The starting design was a 116-residue nanobody, modelled against a dehydrogenase from Bacteroidota, possibly a single domain of it.

Target sequence: MKKTFLIAALLLFANSITFAQDDLKAVRATLTDYMEGTSKGQIARIKRAFTPNAALYSVNPDGTEKRLPIATYIGYFKEGQARDRKGKIISVDIVNDAAHAKVEIISGNTRFTDYMLLLKLKDGWKIINKSYTRENIN

Starting nanobody: QLQLVESGGGLVQAGGSMRLSCAASGSSSTHYPGWHRQAPGKQRELVAAIISDGTHYDDSVKGRFTISRDNTKNTVYLQMNSLKVEDTAVYYCARVNWEDDFDIYWGQGTQVTVSS

Modelled complex:
């Protein structure tokens, strides 16, 4: 009885670790699709990283909100055209089917800091919104 | 430095036509031209853009509006036909800098008012 309970508890704990690792890997894969898709002009990767109604939010120079629908953003890309653009994932925080992430993008002399909101939907983890800021780094 | 100047706005009756112009200085071949609009109390929204594979239009203007450019004059146009009262807005020309991670450069805007 005690050995059977201990074995069952260990199996439940191992399964919980596996699911947490699967979610982290899946969120990182979605963020990588965004970062590499935009760096390499891989439009299909960009599309699958976002929900169709997602938007990119930032602040205009006059302090007002800028909203850029993801479909419009994607439309500016040329398939296969690479850019001098490097991304890295700074942090990911996941609770159940919701997540947020922080991504840094260096593009030329500009650093972008992206704050992502993600949901685990039927077809996988998706970015539903991005807010971001930019700064000159030279 | 890229500077954008819109012209051609004003008052027009519903069903009428109008052409907006956007002259640019300092443009590069990597800048994608576009037109956005902002109606009172609403967010600025994309109307039309020239993109890598042709043109893109918002559904509300397809078939009525045409974006075009004249590279010899460094000018982009928005031809607006069959205008509706709901097209009333401040129209902004835009250039999206591909090489600067799609940063958007805005004009100052031109008012279009469509009266019934």
């Amino acid at each position: 009885m005690k050995k059977t309970f201990l074995i069952a508890a260990l199996l439940l704990f191992a399964n919980s670790i596996t699911f947490a690792q699967d979610d982290l890997k899946a969120v990182r894969a979605t963020l990588t699709d965004y970062m590499e898709g935009t760096s390499k002009g891989q439009i299909a990767r960009i599309k699958r990283a976002f929900t169709p109604n997602a938007a990119l939010y930032s602040v205009n120079p006059d302090g007002t909100e800028k909203r850029l629908p993801i479909a419009t953003y994607i439309g500016y890309f040329k398939e296969g055209q690479a850019r001098d653009r490097k991304g890295k994932i700074i942090s990911v925080d996941i609770v159940n089917d919701a997540a947020h992430a922080k991504v840094e993008i260096i593009s030329g002399n500009t650093r972008f800091t992206d704050y992502m909101l993600l949901l685990k939907l039927k077809d996988g983890w998706k970015i539903i919104n991005k807010s971001y800021t930019r700064e000159n780094i030279n | 430095q890229l500077q954008l100047v819109e012209s051609g706005g004003g008052l027009v009756q519903a069903g009428g036509s109008m052409r907006l112009s956007c002259a640019a200085s300092g443009s590069s071949s990597t800048h994608y031209p576009g037109w956005h609009r902002q109606a009172p109390g609403k967010q600025r929204e994309l109307v039309a853009a020239i993109i890598s594979d042709g043109t893109h239009y918002d559904d509300s203007v397809k078939g009525r509006f045409t974006i075009s450019r004249d590279n010899t004059k460094n000018t982009v146009y928005l031809q607006m036909n069959s205008l509706k009262v709901e097209d009333t807005a401040v129209y902004y020309c835009a250039r999206v800098n591909w090489e600067d991670d799609f940063d958007i450069y805005w004009g100052q805007g031109t008012q279009v008012t469509v009266s019934s």

Structures and outcomes alike were computed, not measured, with each mutation judged from its predicted interface. Numbering runs sequentially along each chain, not by an antibody scheme.

The nanobody sat over a short target helix bearing Tyr76, whose ring was met by binder Tyr32 in CDR1, Ile51 in CDR2, and Val96 and Phe102 in CDR3. The acidic part of CDR3 reached a basic patch, where binder Asp101 paired with target Arg83 and Arg85, and binder Asp100 and Asp103 with target Arg134. Framework Gln43 and Leu46 rested on target Arg67 and Thr72, respectively.

The first round's change was p.Trp98Tyr in CDR3, and the predicted hold on the target was neither tighter nor looser. Tyrosine lay against target Gln81 and Arg83 as tryptophan had, and also reached Tyr76, while binder Ser52 gained hydrogen bonds to target Gly75. The added contacts brought no clear benefit, so the starting design remained the reference, the best so far and the base for further mutations.

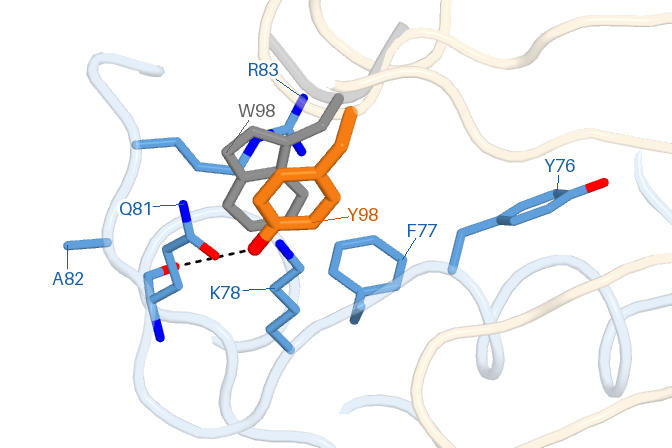
Close-up of p.Trp98Tyr, with the old side chain gray, the new one orange, and target residues including Tyr76, Gln81 and Arg83 blue. These views use one predicted model apiece and draw its polar contacts as dashes; the text follows the consensus of the predictions, so the two can differ.

Had p.Asp100Glu been adopted, the target was expected to be held about equally tightly. The CDR3 aspartate had formed a salt bridge with target Arg134. Glutamate offered the same charge on a longer arm, but the variant could not be placed reliably enough to tell whether the bridge survived. Asp100 stayed.

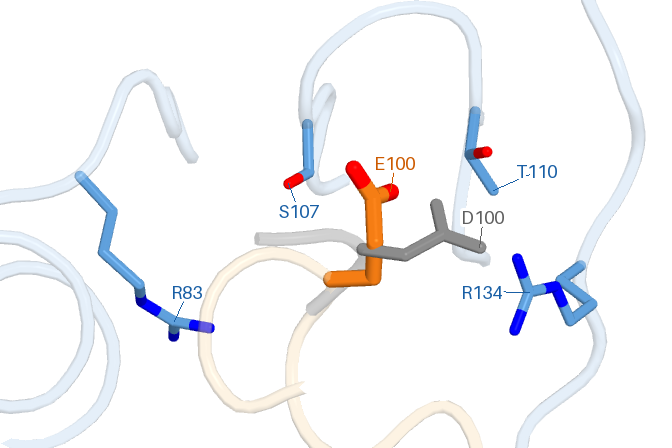
p.Asp100Glu beside target Arg83 and Arg134.

In silico, p.Asp53Arg in CDR2 raised affinity for the target, and it became the reference. Neither aspartate nor arginine made a lasting target contact, although binder His56 now settled against target Gly75. The charge reversal may have acted indirectly through the loop, since its own contacts did not explain the gain.

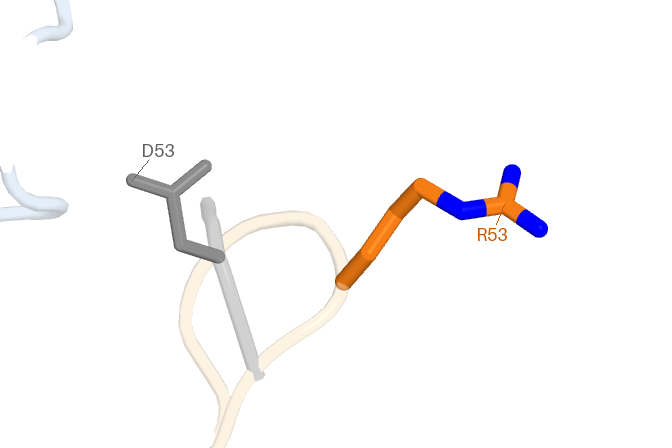
p.Asp53Arg, with no target residue near enough to draw.

The next change was p.Phe102Tyr/p.Ile104Tyr in CDR3, and the modelled hold was far looser. Binder Phe102 had nestled among target Tyr73, Tyr76 and Phe77, while binder Ile104 only grazed target Lys66 and Leu68. The variant had no dependable pose and was dropped. Burying a hydroxyl among those rings could have been costly, as could extra bulk at 104, but the two effects were not separated.

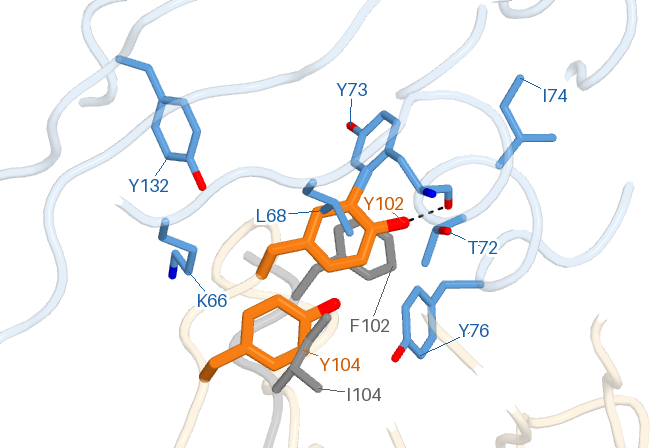
p.Phe102Tyr/p.Ile104Tyr beside target Lys66, Leu68, Tyr73 and Tyr76.

With p.Ser52Asp/p.Asp100Tyr in place, the target was predicted to be held about as tightly as before. In CDR2, Ser52 had brushed target Lys78, and aspartate hydrogen-bonded to it through its own backbone. Binder Tyr100 kept a backbone bond to target Arg134 but gave up the salt bridge, and binder Trp98 left target Gln81. That bridge therefore seemed either dispensable or compensated for. Neither mutation was kept.

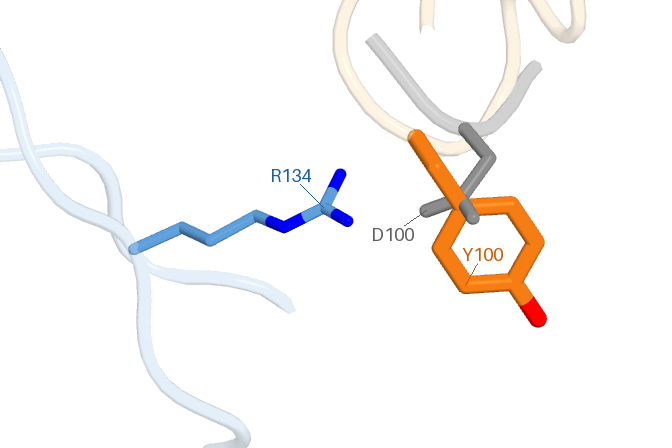
p.Asp100Tyr beside target Arg134.

By computation, p.Tyr32Met in CDR1 did not appreciably alter affinity. Methionine leaned on target Tyr76 as tyrosine had, suggesting that a flexible nonpolar chain could stand in for the ring. The reference was unchanged.

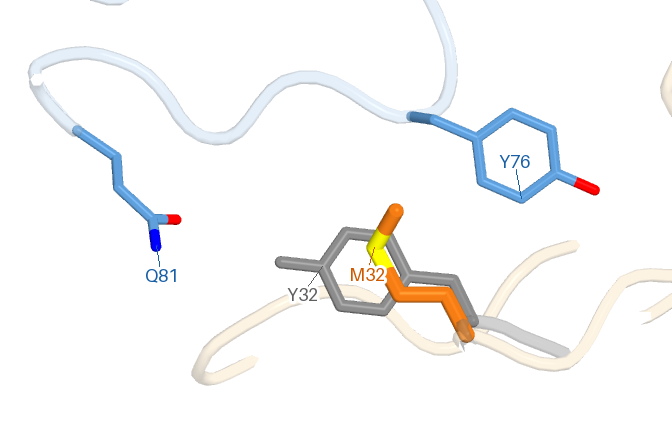
p.Tyr32Met beside target Tyr76 and Gln81.

The following round brought p.Pro33Val, and the predicted grip was far looser. This CDR1 proline made only glancing contact with target Tyr76, yet with valine the binder found no convincing placement. Proline restricts the backbone, so its value may have lain in shaping the loop. It was retained.

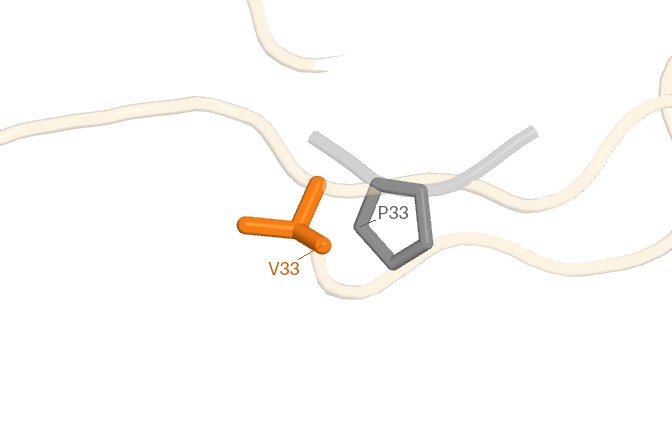
p.Pro33Val, with no target residue close enough to show.

Had p.Trp98Tyr been adopted on the Arg53 background, the target was expected to be held more weakly. Here binder Trp98 lay against target Gln81 and Arg83 and bonded to the latter through its backbone, while the tyrosine variant's position was uncertain. The contacts did not explain why a previously neutral mutation now carried a cost, and Trp98 stayed.

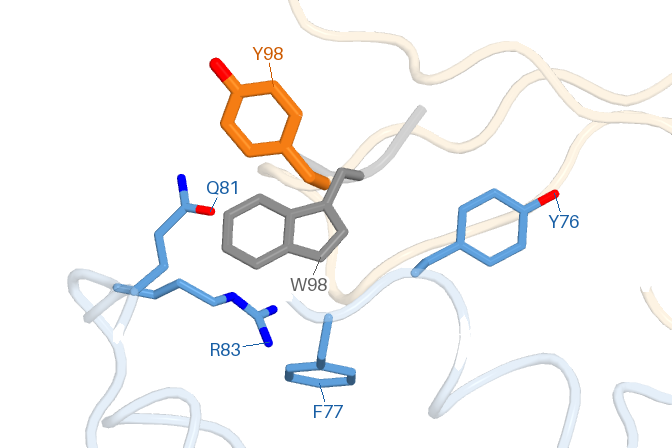
p.Trp98Tyr beside target Tyr76, Phe77, Gln81 and Arg83.

In silico, p.Pro33Ala lowered affinity sharply and was discarded. Proline's light touch on target Tyr76 again gave way to an unresolved pose. Because alanine is small, crowding by valine's branched side chain now looked insufficient to explain this position's sensitivity.

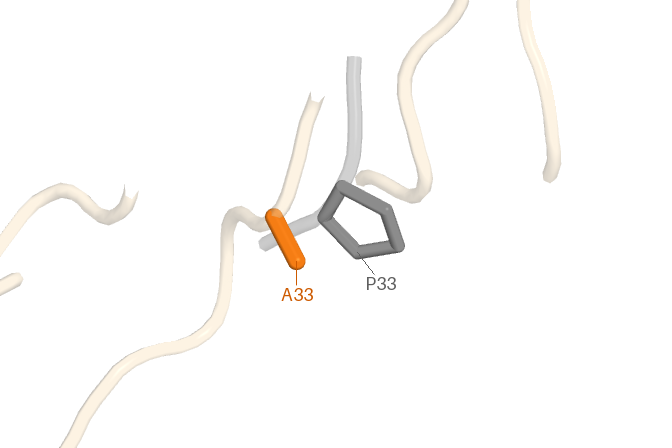
p.Pro33Ala, with no target residue in drawing range.

The change p.Val96Phe in CDR3 left the modelled hold looser. Valine had sat against target Tyr76, whereas the phenylalanine variant could not be positioned with confidence. A large ring may not have fitted where several binder side chains already converged, and valine was kept.

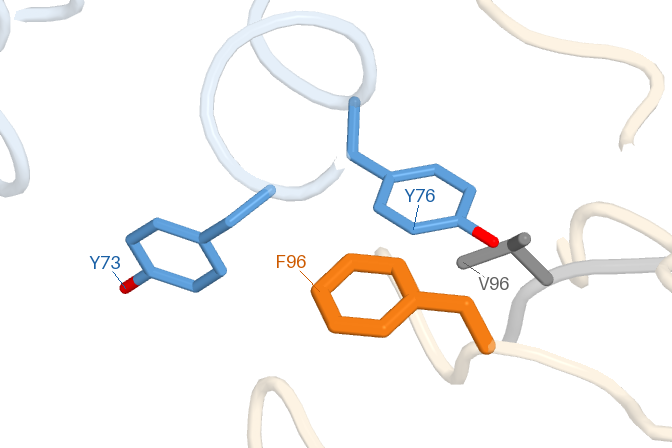
p.Val96Phe beside target Tyr73 and Tyr76.

With p.Pro33Asn in place, the target was predicted to be held far more weakly, and the reference stood. Once more no reliable pose emerged. Branched, small and polar replacements had all fared alike, pointing to proline's backbone geometry more than to its faint contact with target Tyr76.

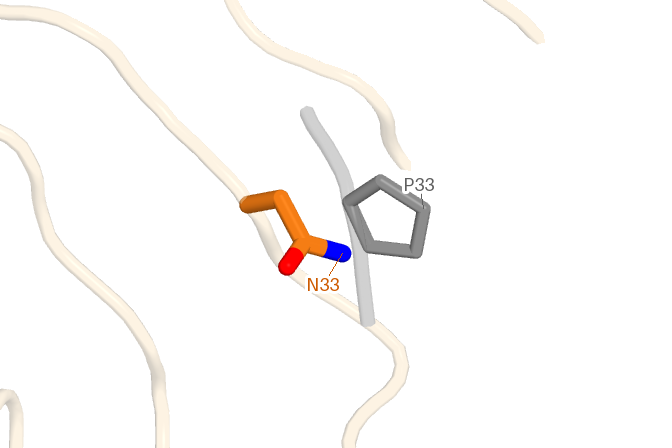
p.Pro33Asn, with no target residue near enough to include.

By computation, p.Ile51Thr/p.Arg53Asp in CDR2 raised affinity, and it became the reference. Isoleucine had rested on target Tyr76 and Lys78. Threonine lay against target Gly75 and Tyr76 and used its hydroxyl to bond to the Gly75 backbone. Where binder Arg53 had lacked a steady partner, the restored aspartate met that same glycine backbone to backbone, as did binder Ser52. Having no side chain, glycine leaves its main chain open to such a close approach.

The binder also shifted: framework Gln43 met target Glu65 and framework Arg44 formed a salt bridge with target Asp62, while binder His36 left target Tyr76 and Gln43 lost its hydrogen bond to target Arg67. Thr51 was now the only difference from the starting sequence, so the advance over the start belonged to it.

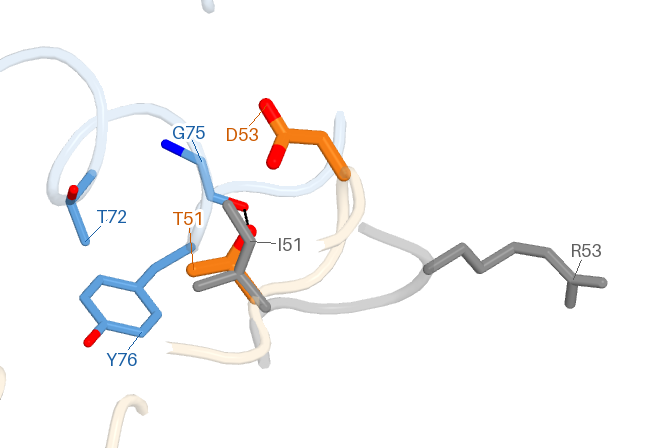
p.Ile51Thr/p.Arg53Asp beside target Thr72, Gly75 and Tyr76.

The next change was p.Asp101Gly in CDR3, and the predicted hold was looser. Aspartate had bridged target Arg83 and Arg85, rested against Ser107 and Phe112, and bonded to Arg134 through its backbone. Glycine merely skimmed this patch. The loss of charge pairing, perhaps with added loop flexibility, was the likely cost, and Asp101 stayed.

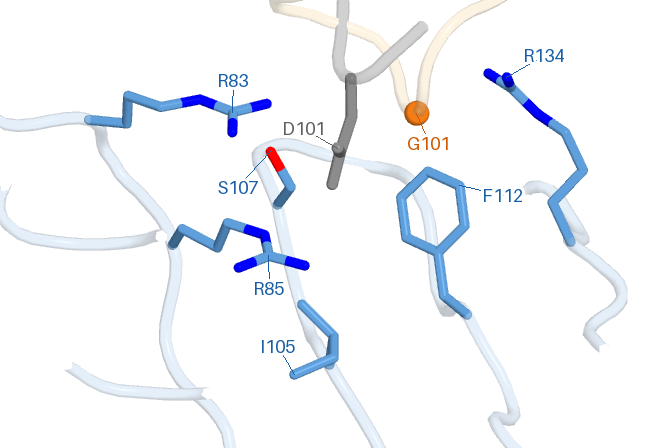
p.Asp101Gly beside target Arg83, Arg85, Ser107, Phe112 and Arg134.

Had p.Tyr32Phe/p.Asp53Asn been adopted, the target was expected to be held more weakly. Locally little was lost: binder Phe32 still touched target Tyr76, and binder Asn53 kept its contacts with target Gly75 and added a side-chain hydrogen bond there. Elsewhere, binder Ser52 lost side-chain bonds to the backbone of target Gly75 and Phe77, and binder Asp101 drew away from target Ser107. Neither mutation could be blamed alone, and both were dropped.

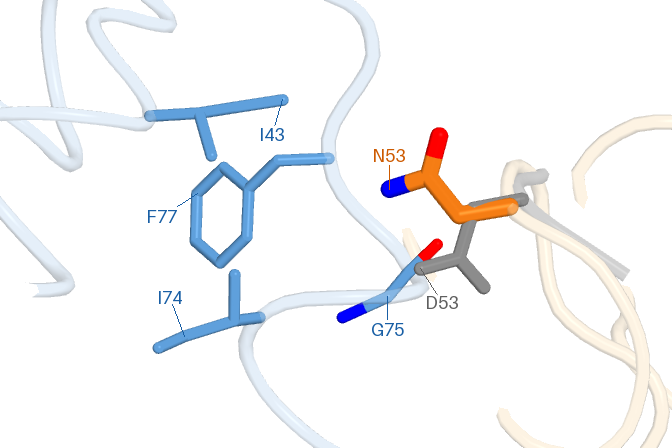
p.Asp53Asn beside target Ile74, Gly75 and Phe77.

In silico, p.Tyr32Met on the Thr51 background raised affinity, and it was carried forward. Methionine again took tyrosine's place against target Tyr76, but the new contacts lay in the framework, along a target strand. Binder Gln38 hydrogen-bonded to target Thr64, binder Gln43 leaned on target Arg67, and binder Arg44 paired backbones with target Glu65. The flexible side chain may have let the shifted nanobody seat more closely, which would fit its earlier neutrality. Binder Ser52 lost the same bonds as in the preceding round, so they did not appear essential.

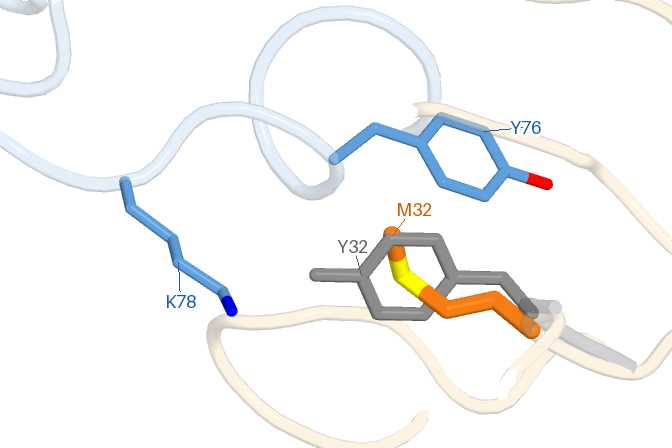
p.Tyr32Met beside target Tyr76 and Lys78.

The change p.Asp53Arg, made on this reference, left the modelled hold far looser and was rejected. Binder Asp53 had been tucked against target Gly75 with a bond between their backbones, and the arginine variant had no trustworthy pose. Arginine had helped while this position stood clear of the target, but its length or charge plausibly no longer suited a loop lying against the helix.

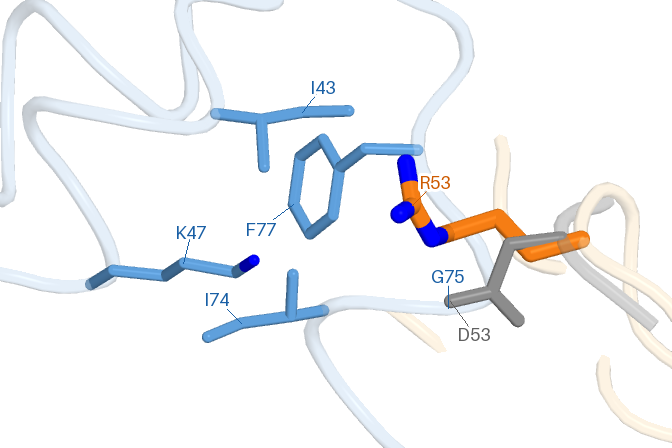
p.Asp53Arg beside target Lys47, Ile74, Gly75 and Phe77.

With p.His56Asn/p.Asp103Glu in place, the target was predicted to be held far more weakly. In CDR2, histidine's contact with target Thr72 was exchanged for an asparagine bond to the backbone of target Gly75. In CDR3, glutamate kept aspartate's contact with target Arg134 and added salt bridges to it and to Lys66. However, framework Gln38, Gln43 and Arg44 lost contacts with target Thr64, Arg67 and Asn60, respectively. The new polar links may have come at the expense of the framework's seating, though neither mutation was tested alone. Both were set aside.

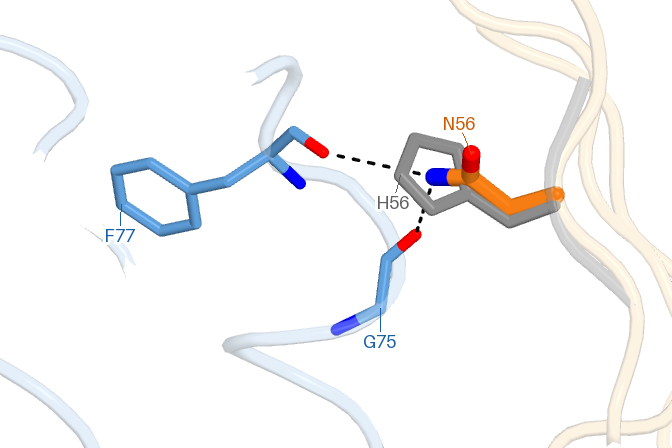
p.His56Asn beside target Gly75 and Phe77.

The best design overall was the starting nanobody with p.Tyr32Met/p.Ile51Thr. Its predicted binding was far better than the start's, although the interface was modelled with only moderate confidence.

Final nanobody: QLQLVESGGGLVQAGGSMRLSCAASGSSSTHMPGWHRQAPGKQRELVAAITSDGTHYDDSVKGRFTISRDNTKNTVYLQMNSLKVEDTAVYYCARVNWEDDFDIYWGQGTQVTVSS

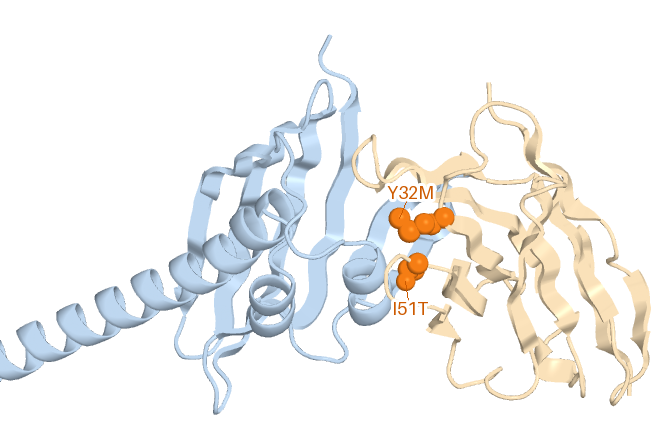
The whole final complex, with the target pale blue, the binder pale orange, and the side chains from p.Tyr32Met/p.Ile51Thr as orange spheres.

Taken together, the predictions favored a binder that surrounded target Tyr76 with largely nonpolar side chains: flexible Met32, compact Val96, and aromatic Trp98 and Phe102. Against target Gly75 they favored a small hydrogen-bonding side chain, Thr51, accompanied by Asp53. Target Arg83 and Arg85 called for the negative charge of binder Asp101, and in the best design framework Gln38, Gln43 and Arg44 engaged the target from Asn60 to Arg67. The predictions argued against replacing binder Pro33, putting a ring at 96, removing the side chain at 101, or placing arginine at 53 once that position lay on the helix. They also disfavored p.Phe102Tyr/p.Ile104Tyr, p.Tyr32Phe/p.Asp53Asn and p.His56Asn/p.Asp103Glu, each judged only as a pair. Preferences at binder positions 32, 53 and 98 changed with the surrounding sequence, so they are worth rechecking whenever the reference changes.